Designing a minibinder against Escherichia coli YhdZ

The starting design was a helical minibinder of 85 residues, modelled against YhdZ, an uncharacterized amino-acid ABC transporter ATP-binding protein. All structures and binding effects described here were computed, not measured.

Target sequence: MSQILLQPANAMITLENVNKWYGQFHVLKNINLTVQPGERIVLCGPSGSGKSTTIRCINHLEEHQQGRIVVDGIELNEDIRNIERVRQEVGMVFQHFNLFPHLTVLQNCTLAPIWVRKMPKKEAEDLAVHYLERVRIAEHAHKFPGQISGGQQQRVAIARSLCMKPKIMLFDEPTSALDPEMVKEVLDTMIGLAQSGMTMLCVTHEMGFARTVADRVIFMDRGEIVEQAAPDEFFAHPKSERTRAFLSQVIH

Starting binder sequence: MTEEQKLRLNAEKENALIVYKLSGEKGKSAQKIVDVLLKKYEDHEELKKEINEEYISTMILFLNGQTKEALEEYAKEVDEELKAN

Computed backbone of the complex, before any changes:
């Protein structure tokens, strides 16, 4: 009798039949999604479609009620150790910057490496300077968050997440709270991450970013994945009328 | 430090302790922790302004994997800093 060797899933993230409720509200409806290492995905859709809830389930900031989520080979369940292991490999950037206002830019970046990874302070500072240079904000390392612009604060938030050397970066509308003149500098930073091979899930309506770096664009509406495709196909030949209606509002 | 700076530093310490305790409890969500902190600071409008789901979520992720002992040492260091200034 031959033994069947199952190839391990090469996926970085798997959501299988994921369902979530807020009370009686069915916010995620049978979500199925597989993300490969190095894949960049843009999630888009109207407010309340479940985009942000989906990515927050991936790092267990939100709990799913049915289905299975596997991240970096680790199933998210009620075992606190699994949750902790996943969160170490998943970086998160929110719409608001959420920097600690009493810490300098440098200190915001070194805090988690020192506390969580027990990294020596000198090593953590060298690492932080390296990532602050990559996001072009190192000259402000000594400043406090209130002394720099919102676009600069968001680039610091990205650098802070990178200091934990995550395998995956989640972005939840990272430019939505920024004045228009600051959006480009944050998007350019994210483009650089994508080009370095980072696995990324980005909730955003910045379609220029999607065209530049995304492997897939996913349209969500009313708790469902309605359609998904590579950017060229997604924008040129959207199949769903709901997708076409959405794109006419965002692009035009 | 000014009196406002001391108030904010102490509040940050207290918030970290509360988030650490409650985020380890089964079924406790970021929104439920927000509700607890908003009630704690119901008479302190300036402290309430920064409390929201993203703030609490950021703290949950920051405190990931920390021990109670390490957090207690942090709180002690903050208390000593508040006394010294």
């Amino acid at each position: 009798m031959s033994q069947i060797l199952l190839q391990p899933a090469n996926a970085m993230i798997t959501l299988e039949n994921v369902n979530k409720w807020y009370g009686q509200f069915h916010v995620l409806k049978n979500i199925n999604l597989t993300v490969q290492p190095g894949e960049r995905i843009v999630l888009c859709g109207p407010s309340g479609s479940g985009k942000s809830t989906t990515i927050r389930c991936i790092n267990h900031l939100e709990e799913h009620q049915q289905g299975r989520i596997v991240v970096d080979g680790i199933e998210l369940n009620e075992d606190i150790r699994n949750i902790e292991r996943v969160r170490q490999e998943v970086g998160m950037v929110f719409q608001h910057f959420n920097l600690f206002p009493h810490l300098t830019v440098l200190q915001n970046c070194t805090l988690a490496p020192i506390w969580v990874r027990k990294m020596p302070k000198k090593e953590a500072e060298d690492l932080a300077v390296h990532y602050l240079e990559r996001v072009r904000i190192a000259e402000h390392a000594h400043k406090f968050p209130g002394q720099i612009s919102g676009g600069q604060q968001q680039r610091v938030a990205i650098a802070r997440s990178l200091c934990m050397k995550p395998k995956i970066m989640l972005f939840d509308e990272p430019t939505s709270a920024l004045d228009p003149e600051m959006v480009k500098e944050v998007l350019d930073t994210m483009i650089g991450l994508a080009q370095s091979g980072m696995t990324m899930l980005c909730v955003t309506h910045e379609m220029g970013f999607a065209r530049t770096v995304a492997d897939r664009v996913i349209f969500m509406d009313r708790g469902e994945i309605v359609e998904q495709a590579a950017p060229d196909e997604f924008f040129a030949h959207p199949k769903s009328e709901r997708t076409r209606a959405f794109l006419s509002q965002v692009i035009h | 430090m000014t009196e406002e700076q001391k108030l904010r530093l102490n509040a940050e310490k207290e918030n970290a302790l509360i988030v650490y305790k409650l985020s380890g409890e089964k079924g406790k969500s970021a929104q439920k922790i927000v509700d607890v902190l908003l009630k704690k600071y119901e008479d302190h409008e300036e402290l309430k302004k920064e409390i929201n789901e993203e703030y609490i979520s950021t703290m949950i992720l920051f405190l990931n994997g920390q021990t109670k002992e390490a957090l207690e040492e942090y709180a002690k260091e903050v208390d000593e800093e508040l006394k010294a200034n």

The binder's fourth helix supplied most of the interface. Its Glu54 hydrogen-bonded to target His96 and Asn98, its Leu61 lay against target Leu61, Arg87 and Met92, and its Met59 and Phe62 met target Phe100. The following loop and fifth helix covered target Trp115, while the first helix reached target His102. Each mutant below changed the binder and was compared with the reference, the best design up to that point.

Mutant 1. In Glu12Ser+Gly27Tyr, the first-helix glutamate had rested against target His102, and the loop glycine had no stable contact. The pair was expected to leave affinity about intact, and the reference stayed. Ser12 kept the packing and added a hydrogen bond to that histidine, while Tyr27 found no lasting partner. Apparently this amounted to little net gain.

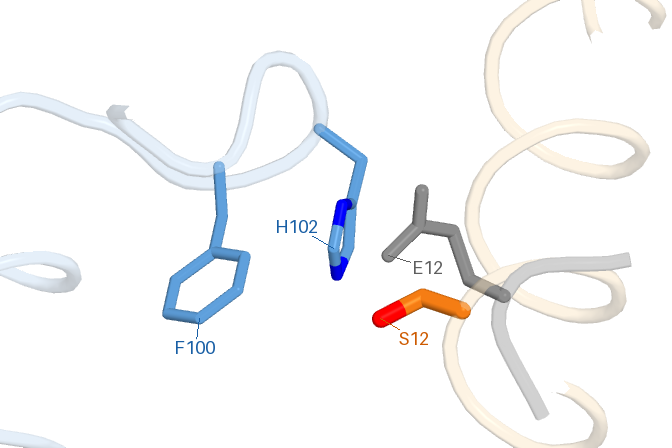
Glu12Ser beside target Phe100 and His102, with the old side chain gray, the new one orange and target residues blue. Only one of the repeated predictions is pictured each time, with dashes for its possible hydrogen bonds; the description keeps to bonds found in a majority of the models.

Mutant 2. Phe62Tyr+Gln66Lys changed a fourth-helix ring that contacted target Phe100, Leu111 and Ala112, and a loop residue that hydrogen-bonded to the backbone of target Trp115. Predicted affinity diminished, and the pair was dropped. Tyr62 exchanged target Phe100 for Arg160, Lys66 kept its packing without the hydrogen bond, and binder Leu71 left target Trp115. A hydroxyl or a charge may suit this largely nonpolar patch poorly, though neither change was tested alone.

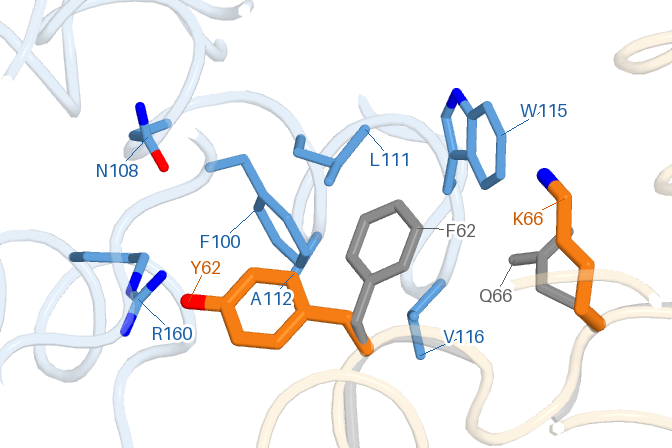
Phe62Tyr+Gln66Lys among target Phe100, Leu111, Ala112, Trp115 and Arg160.

Mutant 3. Asn64Ser shortened a loop residue that had touched target Glu84 and Arg87 and hydrogen-bonded to the Glu84 backbone. The computed verdict was roughly neutral for binding, so the reference stood. Ser64 bonded to target Arg87 instead, and the backbone of binder Gly65 bonded to target Glu84. One polar arrangement seemed to substitute for another.

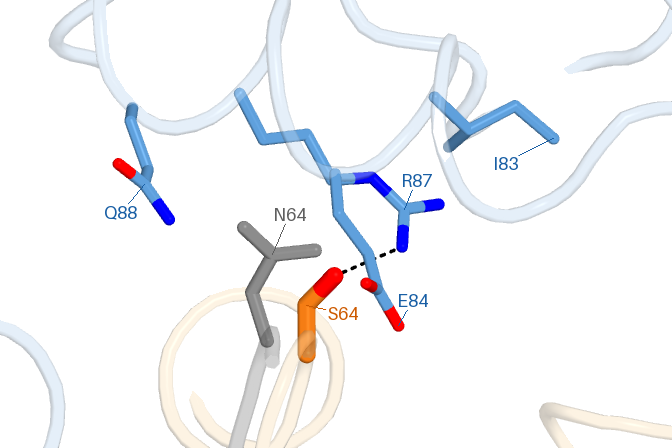
Asn64Ser near target Ile83, Glu84, Arg87 and Gln88.

Mutant 4. Tyr55Leu+Tyr74Lys replaced a fourth-helix ring that grazed target Asn98 and a fifth-helix ring that leaned on target Trp115. With these changes, affinity was predicted to fall, and they were set aside. Leu55 packed against target Asn98 and made a backbone hydrogen bond to it, while Lys74 still reached target Trp115. The contacts do not explain the decline, although lysine may cover an indole less well than tyrosine does.

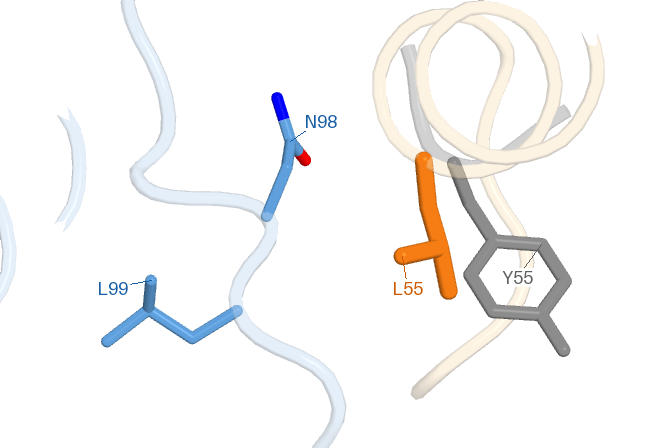
Tyr55Leu beside target Asn98 and Leu99.

Mutant 5. Gly24Lys+Asn64Ser combined a change at a first-helix glycine, which had no regular partner, with the loop change beside target Glu84 and Arg87. The pair was expected to raise affinity and became the reference. Lys24 formed a salt bridge with target Glu84, and Ser64 again bonded to target Arg87. Since Asn64Ser alone had made little difference, the new charge pair probably supplied the gain.

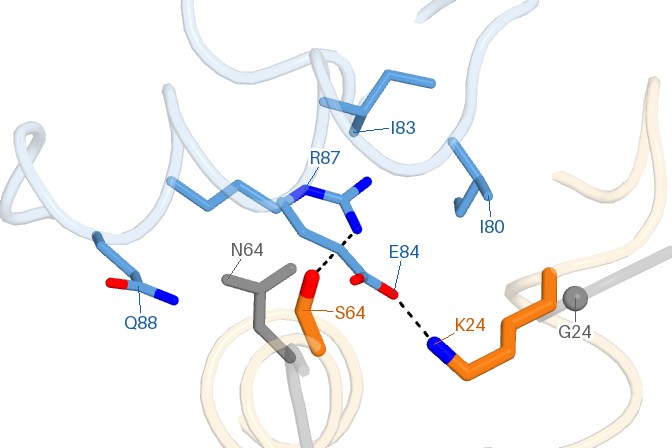
Gly24Lys+Asn64Ser near target Ile80, Glu84 and Arg87.

Mutant 6. Arg8Leu+Leu63Phe altered residues in the first and fourth helices, neither of which had consistently touched the target. Modelled affinity improved, making this the new reference. Leu8 settled against target Pro101 and His102, and Phe63 against target Leu111 and Val116. Binder Gln5 and Leu9 also reached target His102, although salt bridges to target Arg56 and Glu78 disappeared. The added nonpolar contact plausibly outweighed those losses, but the credit cannot be divided between the changes.

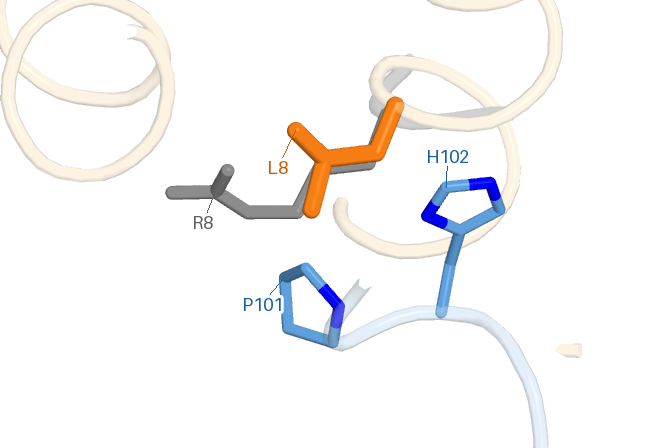
Arg8Leu beside target Pro101 and His102, with the old binder laid onto the new pose.

Mutant 7. Ser23Trp put a large ring in the first helix, where serine had only brushed target Ile80. It was predicted to be strongly destabilizing for binding and was not kept. Trp23 scarcely reached target Arg87, while binder Gln5 lost its packing and Glu12 its hydrogen bond at target His102, and Ala30 left target Leu61. In this model, the ring seemed to disturb the pose without finding a seat.

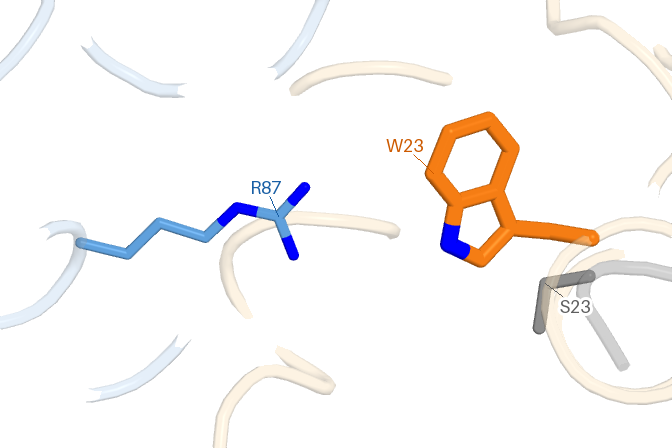
Ser23Trp near target Arg87, with the old binder laid onto the new pose.

Mutant 8. Gln66Ile changed the loop glutamine, which now touched target Val116 and hydrogen-bonded to the backbone of target Trp115. With isoleucine there, predicted affinity rose, and the change was carried forward. Ile66 lay against target Trp115, and binder Thr67 gained contact with target Lys118. A branched hydrocarbon against the indole was apparently worth more than the lost hydrogen bond.

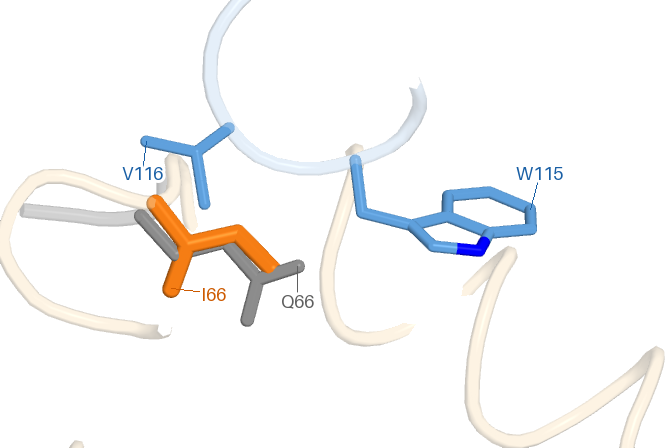
Gln66Ile beside target Trp115 and Val116.

Mutant 9. Gln5Leu+Ser23Trp changed first-helix residues that had rested on target His102 and skimmed target Ile80, respectively. Affinity was expected to remain about the same, so the reference was retained. Leu5 kept the histidine contact, and this time Trp23 nestled among target Ile80, Ile83, Glu84 and Arg87, hydrogen-bonding to Glu84. The contrast with mutant 7 suggests that the ring's fit depended on the rest of the binder.

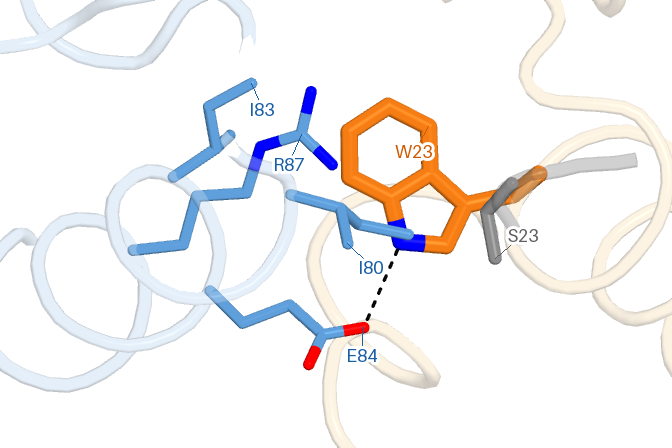
Ser23Trp among target Ile80, Ile83, Glu84 and Arg87.

Mutant 10. In Leu9Asn+Glu12Met+Ser23Trp+Phe62Val, Leu9 had touched target His102, Glu12 had hydrogen-bonded to it, Ser23 had grazed target Ile80, and Phe62 had contacted target Phe100, Ala112 and Arg160. Computed affinity improved, and all four changes entered the reference. Asn9 stayed on target His102, Met12 spanned target Phe100 and His102, Trp23 sat as in mutant 9, and Val62 met target Phe100 and Leu111. Better nonpolar packing around Phe100 may have helped, but no single change can claim the gain.

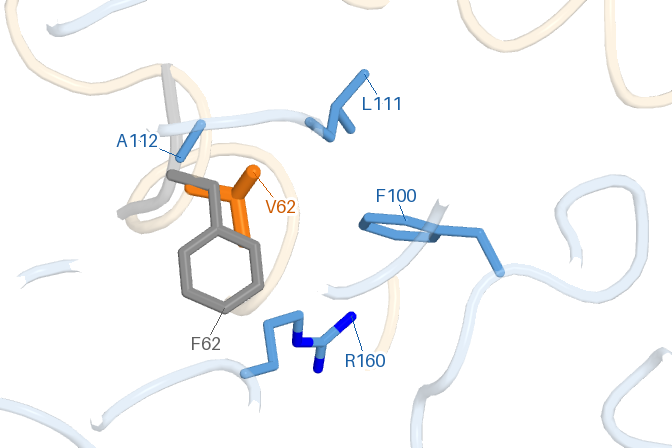
Phe62Val among target Phe100, Leu111, Ala112 and Arg160.

Mutant 11. Glu73Met replaced a fifth-helix residue lying against target Trp115. The prediction was essentially neutral for binding, and glutamate stayed. Met73 made the same contact, suggesting that a long side chain served here with or without a charge.

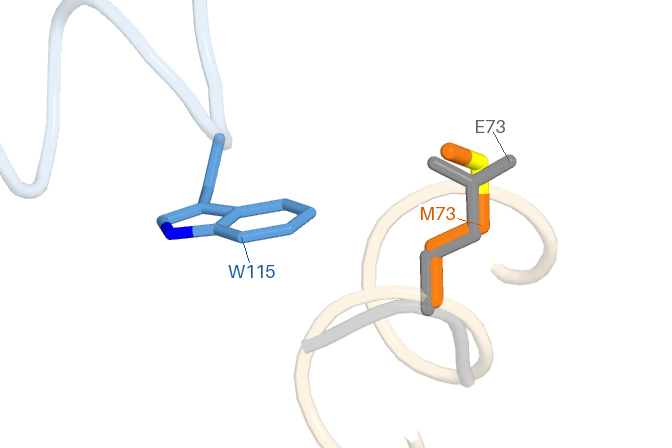
Glu73Met beside target Trp115.

Mutant 12. Phe63Asn+Gly65Ser changed the ring resting on target Leu111 and a loop glycine that lightly touched target Glu84, Gln88 and Val116. Predicted affinity fell steeply, and the pair was discarded. The model could not place this binder reliably, so no new contacts can be described. Losing hydrophobic contact or crowding a tight turn could each have been responsible.

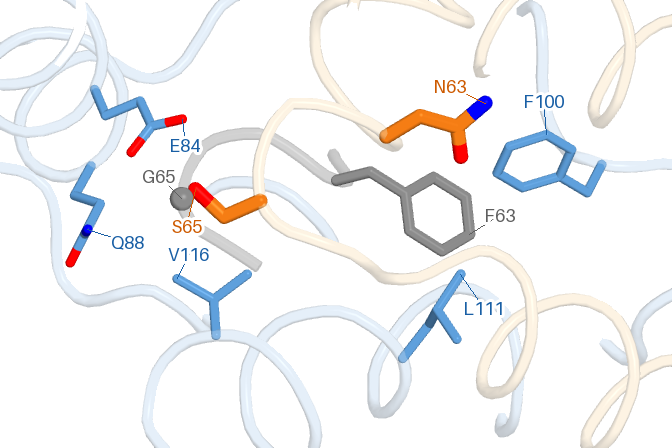
Phe63Asn+Gly65Ser with target Glu84, Gln88, Leu111 and Val116.

Mutant 13. In Ala30Gly+Glu54Arg+Phe63Met+Ser64Gln, second-helix Ala30 had touched target Leu61, and Glu54 had packed against target Phe94 and hydrogen-bonded to target His96 and Asn98. Phe63 and Ser64 had contacted target Leu111 and Arg87, respectively. The combination was expected to lower affinity greatly and was rejected. Arg54 held only target His96, Gly30 and Met63 made glancing contacts, and Gln64 remained on target Arg87. The reduced hydrogen-bond network and thinner packing may both have contributed.

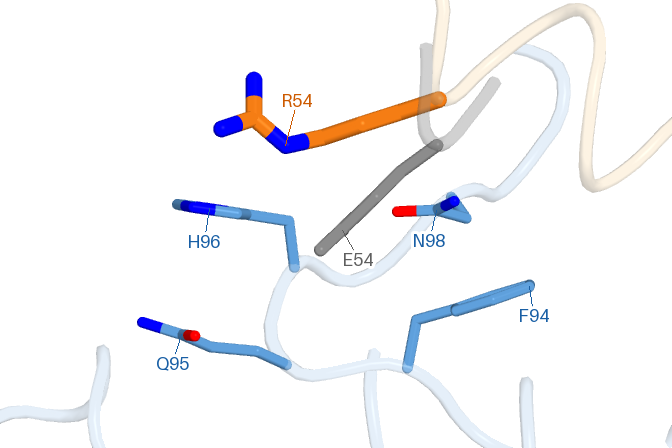
Glu54Arg near target Phe94, Gln95, His96 and Asn98.

Mutant 14. Gln31Arg+Thr58Trp changed a second-helix glutamine that hydrogen-bonded to target Glu62 and a fourth-helix threonine set against target Asn98 and Phe100. Modelled affinity diminished sharply, leaving the reference in place. Arg31 had no stable partner. Trp58 reached further, to target Phe94, Leu99 and Arg160, but binder Gln5, Leu8 and Trp23 each lost a contact. The bulky ring may have wedged the first helix away, though the lost hydrogen bond could also have mattered.

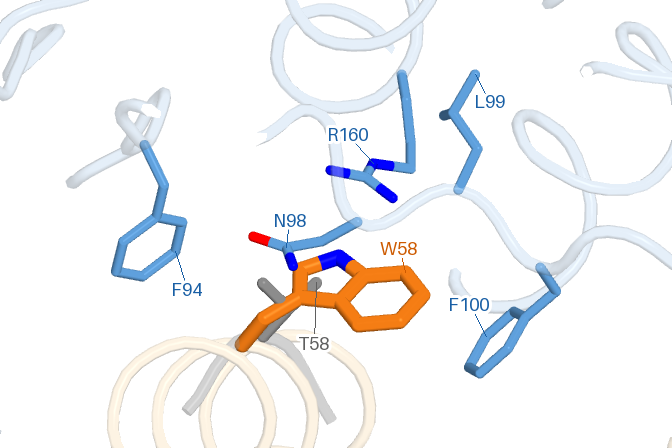
Thr58Trp among target Phe94, Asn98, Leu99, Phe100 and Arg160.

Mutant 15. In Asn9Lys+Met12Asp+Trp23Tyr+Gln31Glu, Asn9 had touched target His102, Met12 had spanned target Phe100 and His102, Trp23 had occupied the site by target Ile80, and Gln31 had bonded to target Glu62. The computed verdict was destabilizing for binding, and none was kept. Lys9 and Asp12 contacted only target His102, Tyr23 held only target Arg87, and Glu31 lost its partner. Reduced nonpolar contact and repulsion between the glutamates were plausible causes.

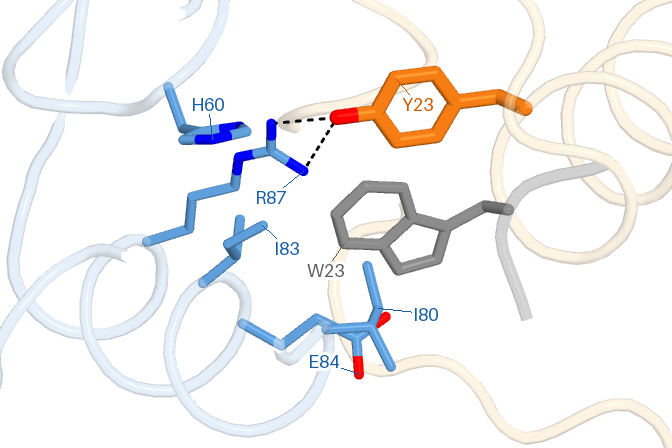
Trp23Tyr near target Ile80, Ile83, Glu84 and Arg87.

The best design was mutant 10, carrying Arg8Leu+Leu9Asn+Glu12Met+Ser23Trp+Gly24Lys+Phe62Val+Leu63Phe+Asn64Ser+Gln66Ile. It was predicted to bind far better than the start, with a confidently modelled interface.

Final binder sequence: MTEEQKLLNNAMKENALIVYKLWKEKGKSAQKIVDVLLKKYEDHEELKKEINEEYISTMILVFSGITKEALEEYAKEVDEELKAN

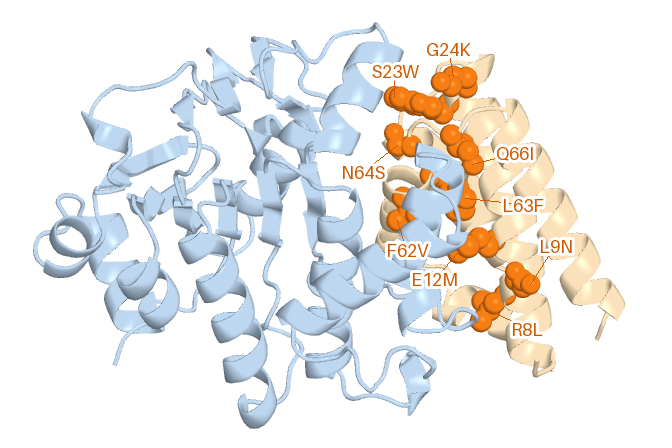
The final complex, with the target pale blue, the binder pale orange and side chains that differ from the start as orange spheres.

Against this target, the predictions favor broad nonpolar coverage with a few well-placed polar partners. On the binder, that means Leu8 and Met12 over target Phe100, Pro101 and His102, Val62 and Phe63 at target Leu111, and Ile66 and Tyr74 on target Trp115. Binder Leu61, never varied, remained against target Leu61, Met92 and Phe94. The favored polar partners are binder Lys24 for target Glu84, Glu54 for target His96 and Asn98, and neutral Gln31 for target Glu62. Tryptophan at binder position 23 appears suitable only when it seats beside target Ile80 and Ile83, whereas positions 64 and 73 tolerated the single changes tried. The predictions argue against bulk at binder position 58, a charge at 31, arginine at 54, lysine at 66 or 74, and giving up Phe63, although each warning comes from changes made in combination.